The binder covers a helical face of the GRAM domain-containing protein from Basidiobolus meristosporus CBS 931.73, along with a neighbouring strand and loops. Much of this surface is nonpolar, with acidic residues at its edges. The structures here are computed, and every binding effect is a prediction rather than a measurement.

Target: MEVNTINYRISERCDKSLVPIPNEGHYFRRRGVKLQLKGLPDVLRHSLSSSPTSRLDSSNWSCSSGSLTVTDRRITYLADYRIQGIETVLFPLGTLSLKGGDAFSHKMVKGTVHVHNTPVSVSFRFSKREDARDFLSYASMLQGSMMAASRLHHIEVDTPDMLTESIDQQPPCYHDVLQLERLPPYTA

Starting minibinder, 65 residues: GLFKLKDKEIAENFSSFLLRNFPNIKQYKDEDGSIFFSSNEDDSVLFIIFKEDGKYYALQEFFSR

Here is the predicted structure of the unmutated complex.
Amino acid sequence: MEVNTINYRISERCDKSLVPIPNEGHYFRRRGVKLQLKGLPDVLRHSLSSSPTSRLDSSNWSCSSGSLTVTDRRITYLADYRIQGIETVLFPLGTLSLKGGDAFSHKMVKGTVHVHNTPVSVSFRFSKREDARDFLSYASMLQGSMMAASRLHHIEVDTPDMLTESIDQQPPCYHDVLQLERLPPYTA
Amino acid sequence: GLFKLKDKEIAENFSSFLLRNFPNIKQYKDEDGSIFFSSNEDDSVLFIIFKEDGKYYALQEFFSR
């Protein structure tokens, strides 16, 4: 997770949009998303302390409205206004562990990201249940595919002929990784 | 798992993403326009991008035989 590192443009209508990365595929974008961060490490909070609004206390940060985008490179949050020294939040693809809300929070997606080996709780609140579902679906598809590619690359480095016997004996890593927690965390 | 894709542009973006991230993958298109992504090593199908009832889908299969 990185703060204030996103290059963005402001349109003639004052809307913020990403400066594109070459060959970056876009999958999801929604405005009016609430972002909440809990458990921000002191190192990060102190780097923002030059802001007049960041003098206190809380390891928590939230913005009631911003633009959330999922690409095949990154998950980005562009806050509609700067709060406590934070204007943008970057989650590099593969760094944000996500799960849907419970039965009382269908408009929420919750997650965890590590900042300097410190777990930070992340919460996205949408105006519509469908938006929360679509966000989680695209982010899970992209991150799941990228992790699968990483595993296959490591497996293929050594001796393909020698691996036949061990393929069947990798139950935790067998092809439905989410099966360990149920299909996916909530079966339909 | 099965994922619904909003439109053709997203389906094309995901195809490009798969080819970029899986160096040992080959793409195969059938007569219906469904796109298969298989391992070069064992021909196992890893991904299928297809259209049904005017909607686009991605199916992820991570089996190796």

At the start, the binder's helix lays I10, F14 and F17 across target Y27 and the stretch from Y138 to M146, while binder R20 pairs with target D72. Binder F3 and L5 rest on target M141, and binder F22 reaches target L152.

## Variant 1

The replacements under evaluation are F3→W, K6→Y and F22→S, and the result is predicted to bind far more loosely than the starting design, which remains the running best.

Loop residue F22 covers target S145, A148, A149 and L152, whereas serine only grazes A149 and H153. Binder W3 stays on target M141, and Y6 keeps its backbone hydrogen bond to target Y138 while adding one to D134. Losing the ring at 22 is the likeliest cause, though it is not tested alone.

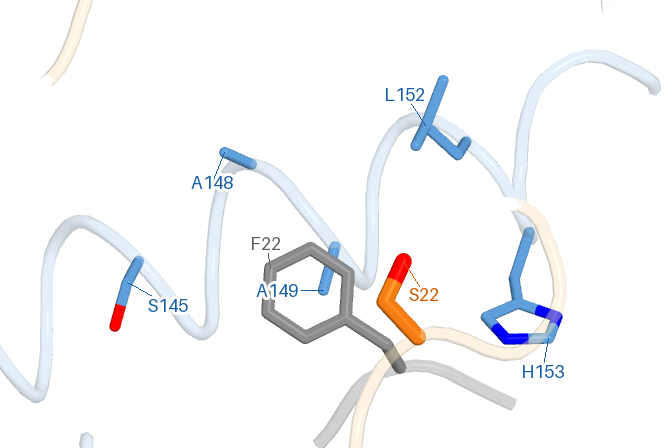
F22→S, with the old side chain gray, the new one orange, and target S145, A148, A149, L152 and H153 blue. Dashes in these pictures mark polar contacts in a single prediction; the description keeps to bonds found in a majority of the models.

## Variant 2

Here F37→Y and E41→K render the binder stickier toward the target in the prediction. Both carry forward.

Strand position 37 has no lasting contact before or after. In the loop, E41 places a negative charge against target E156, and lysine keeps the packing without that repulsion. This relief plausibly helps, but the replacements arrive together and the pose shifts, taking binder F14 off target S145.

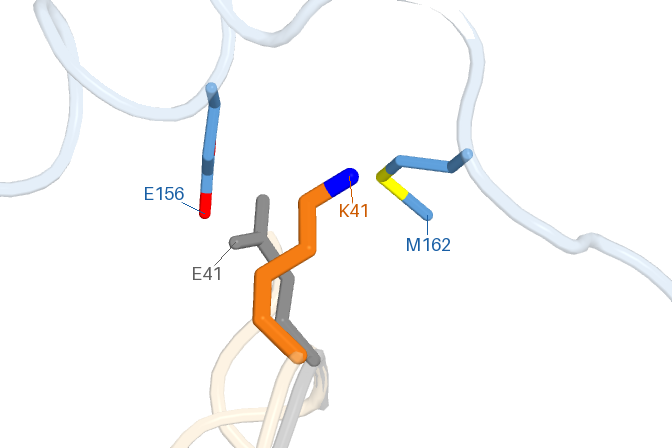
E41→K near target E156 and M162, with the old binder laid onto the new pose.

## Variant 3

For E52→T and Y57→F, predicted binding is about steady, and the running best stands.

Neither strand position holds a contact with the target in either form. The pose moves, but the acid at 52 and the hydroxyl at 57 appear to matter little.

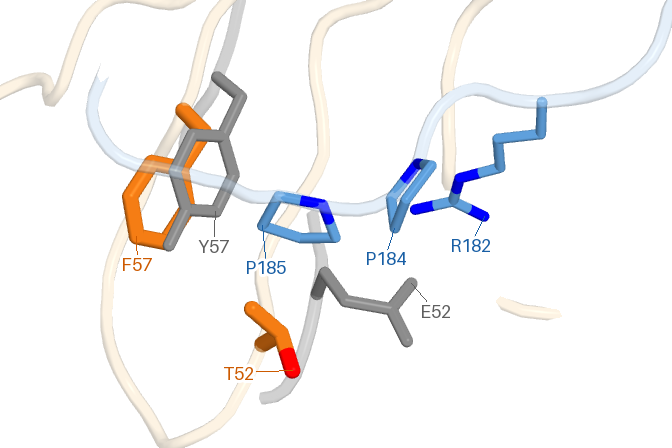
E52→T and Y57→F with target R182, P184 and P185.

## Variant 4

The modelled grip of the F47→V, F50→A variant loosens, and neither replacement is kept.

Both sit in the fourth strand. F47 lies on target S145, which the shorter valine no longer holds, although binder F62 settles onto target G144 and S145. Position 50 has no stable contact either way. Removing these rings may cost support within the binder as well as interface packing.

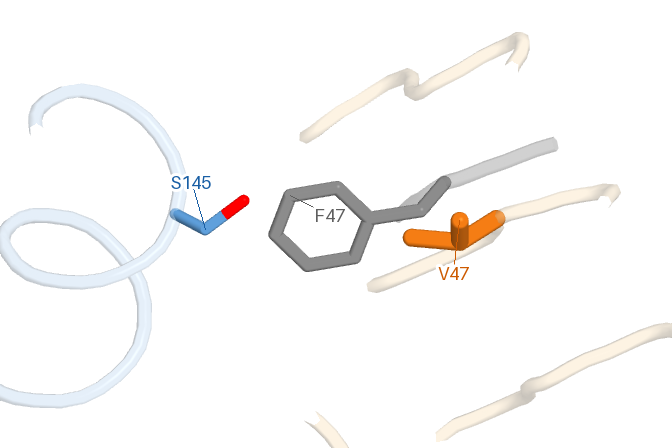
F47→V beside target S145.

## Variant 5

F3→I, I10→N and F47→Q are evaluated together, giving a far looser predicted binder than the running best.

In the helix, I10 packs against target Y27 and Y138. Asparagine keeps Y27 and bonds to the backbone of target H26, but gives up Y138. Binder I3 retains target M141 without S137, and Q47 merely brushes target S145. Polar amides seem poor substitutes for nonpolar packing here, though the blame cannot be apportioned.

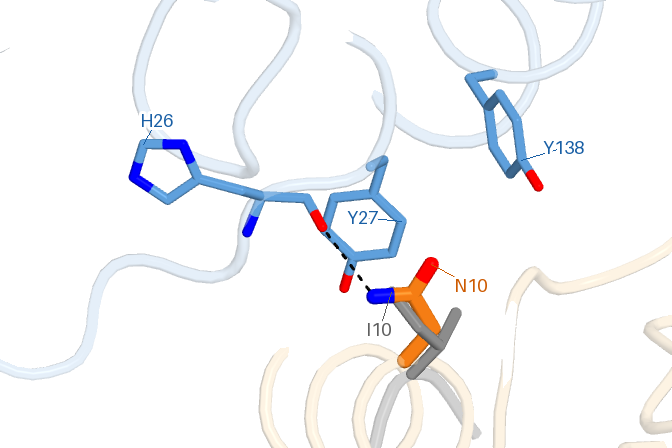
I10→N with target H26, Y27 and Y138.

## Variant 6

L5→I, F14→I and D43→F render the binder much less sticky in the calculation, and are dropped.

Strand residue 5 leaves target M141 and only skims Y138, while helix residue 14 keeps target Y27 and M141 but loses L142. Isoleucine branches close to the backbone and may lack the shape these sites need. New packing of binder F43 on target Q170, P171 and P172 does not rescue the variant.

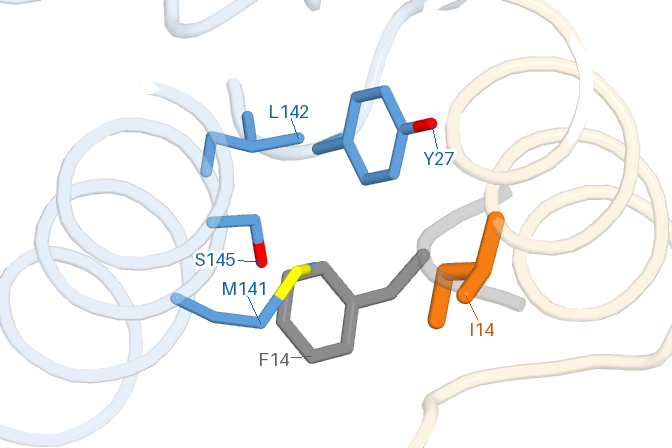
F14→I with target Y27, M141, L142 and S145.

## Variant 7

For E52→D and F63→Y, computed binding is lower, so the running best is unchanged.

Position 52 stays clear of the target. In the last strand, F63 has a glancing contact with target G144 that tyrosine lacks. The pose shifts, but these small contact changes do not explain the decline.

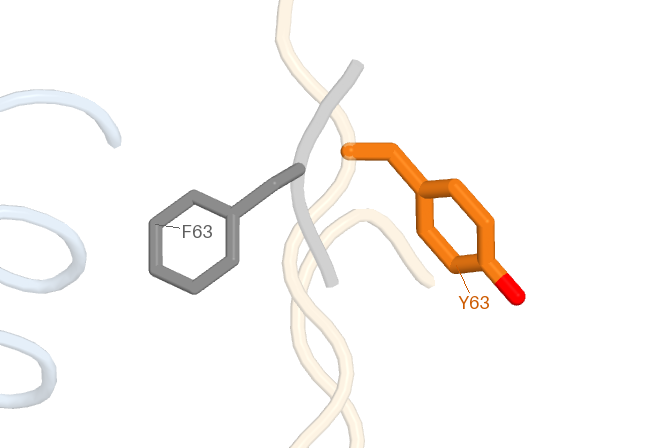
F63→Y, with the old binder laid onto the new pose and no target residue near enough to draw.

## Variant 8

The predicted grip of the F3→W, G33→A, S38→E variant tightens, and it becomes the running best.

W3 covers target S137 and M141 as phenylalanine does, and A33 makes no lasting contact. In the third strand, E38 gains packing on target L152, despite lying near the like charge of target E156. The shifted pose brings binder I35 onto target Y174, and binder Y37 onto target Q169 and P171. This broader footprint may explain the gain, which no single replacement can claim. Tryptophan at 3 now looks an unlikely culprit in variant 1.

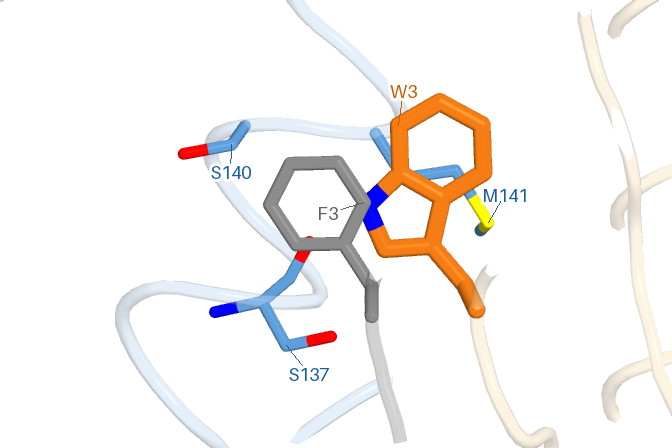
F3→W with target S137, S140 and M141.

## Variant 9

Next under evaluation are E38→R and Q60→L, and the result is expected to bind more loosely than the running best.

R38 keeps target L152 and forms salt bridges with target E156 and D161, which looks favourable. However, binder N40 loses its hydrogen bond to the backbone of target L152. Strand position 60 is at most in light contact either way. The cause is unclear, but better charge pairing is not enough here.

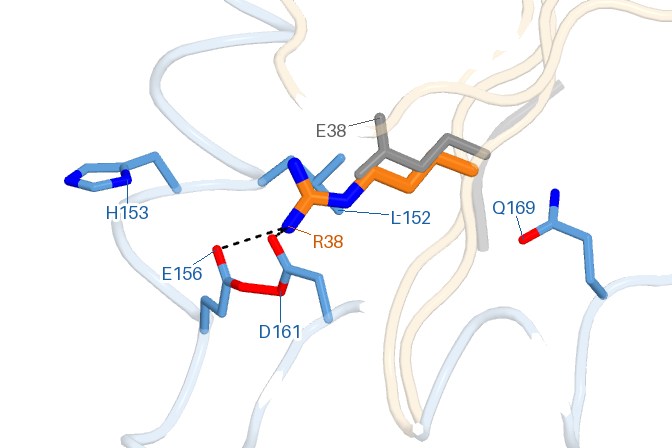
E38→R with target L152, H153, E156, D161 and Q169.

## Variant 10

R20→L and I35→F leave the binder far less sticky in the prediction, and neither is retained.

No reliable pose emerges, so the new contacts are unknown. Leucine cannot reproduce the salt bridge from R20 to target D72, and phenylalanine may crowd the place where I35 meets target P171 and Y174. Either could be responsible.

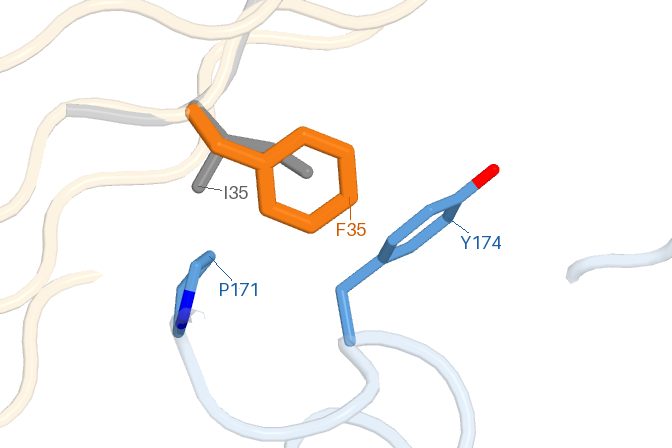
I35→F near target P171 and Y174, with the variant laid onto the earlier design's pose.

## Variant 11

For L5→Y, N21→Q and E61→D, modelled binding is far lower, and the running best holds.

Y5 keeps target M141 and adds Y138, while helix position 21 remains marginal. In the last strand, D61 loses the packing of E61 on target E181 but keeps the charge repulsion. That trade, or the bulk of tyrosine, may hurt, though the contacts hardly account for so large a drop.

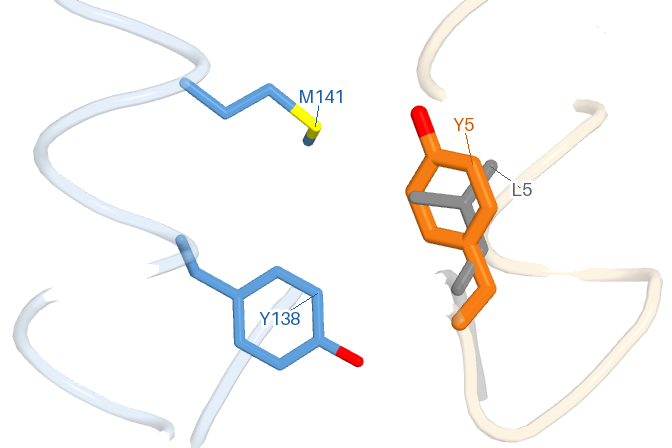
L5→Y with target Y138 and M141.

## Variant 12

The computed grip of the N13→H, F14→M, D32→E variant loosens, and it is set aside.

H13 still lies on target G25 and Y27 but loses asparagine's hydrogen bond to the backbone of target H26. M14 loses target L142, just as isoleucine does, suggesting that the ring spans this site better. Loop position 32 stays off the target.

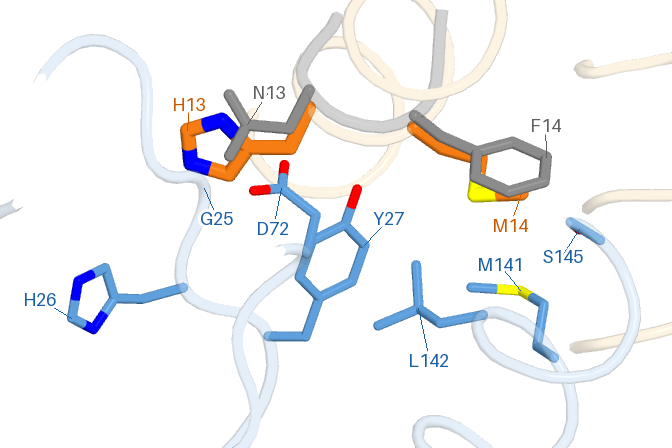
F14→M and N13→H with target G25, H26, Y27, M141 and L142.

## Variant 13

With F22→T, P23→Y and K41→M under evaluation, the prediction is a looser binder than the running best.

F22 spans target A148, A149, L152 and H153, of which threonine holds only A149. Binder Y23 picks up target H153, and M41 loses lysine's faint contact with target M162 and I167. As in variant 1, a small polar residue at 22 probably leaves too much of the target helix uncovered.

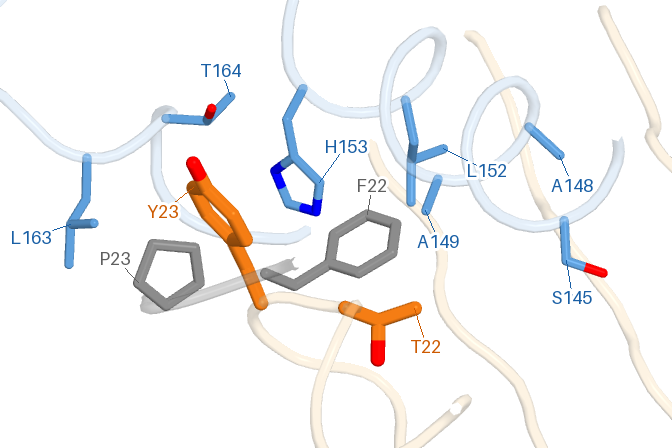
F22→T and P23→Y with target A148, A149, L152 and H153.

## Variant 14

P23→R, E38→L and E52→I render the modelled binder less sticky, and none carries forward.

R23 turns proline's slight contact with target H153 into packing and a backbone hydrogen bond. L38 keeps target L152 while removing the repulsion with E156, and position 52 remains uninvolved. These contacts do not explain the loss, though again a variant without E38 fares worse.

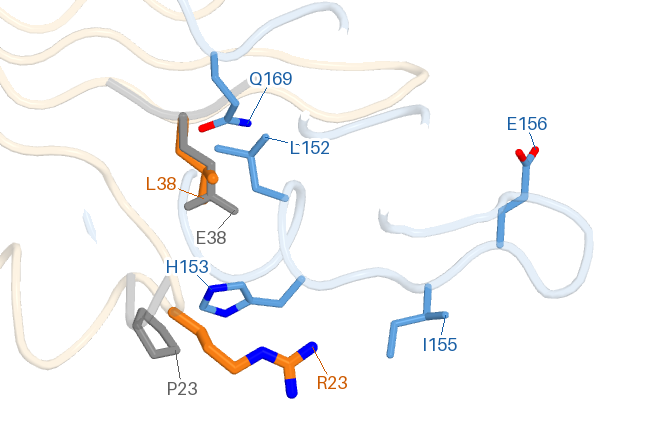
E38→L and P23→R with target L152, H153, I155, E156 and Q169.

## Variant 15

For Y28→H, D30→E and F50→Y, predicted binding is roughly steady, and the running best stays.

In the second strand, H28 loses tyrosine's contact with target P171, and E30 only grazes target Y174, to which D30 hydrogen bonds. Y50 rests on target L178 as phenylalanine does. The contacts at 28 and 30 therefore seem dispensable.

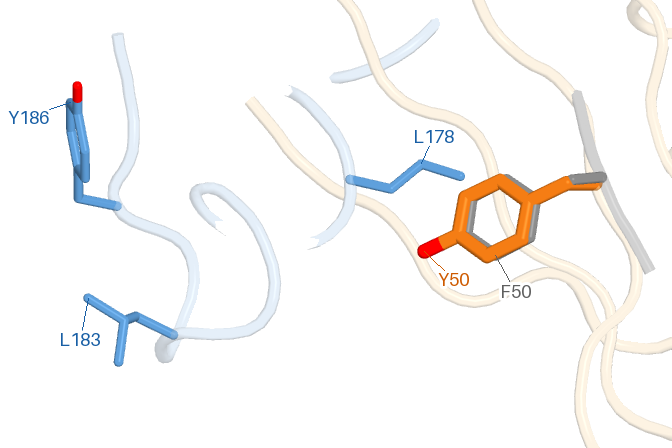
F50→Y with target L178, L183 and Y186.

## What the target wants

The overall best is variant 8, predicted to bind far better than the start. It carries F3→W, G33→A, F37→Y, S38→E and E41→K.

Final design: GLWKLKDKEIAENFSSFLLRNFPNIKQYKDEDASIFYESNKDDSVLFIIFKEDGKYYALQEFFSR

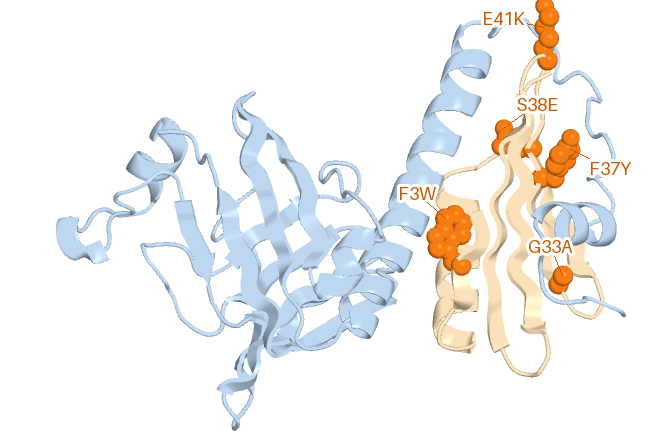
The final complex, with the target pale blue, the binder pale orange and the side chains that differ from the start as orange spheres.

The predictions favor broad nonpolar coverage of target Y27 and the helix from S137 to H153. On the binder, this means an aromatic at 3, leucine at 5, isoleucine at 10, and phenylalanine at 14, 22 and 47, alongside the untested F17. They also favor keeping binder N13 on the backbone of target H26, binder R20 on target D72, and binder I35 and Y37 against the target's Q169 to Y174 stretch. Near target E156, the favored design has lysine at 41 but glutamate at 38, so charge alone is a poor guide.

Because replacements come in groups, these preferences are inferences. They argue against shrinking the rings at 14, 22 and 47 or putting polar side chains at the nonpolar sites, and against counting on an added salt bridge or peripheral contact to improve predicted binding.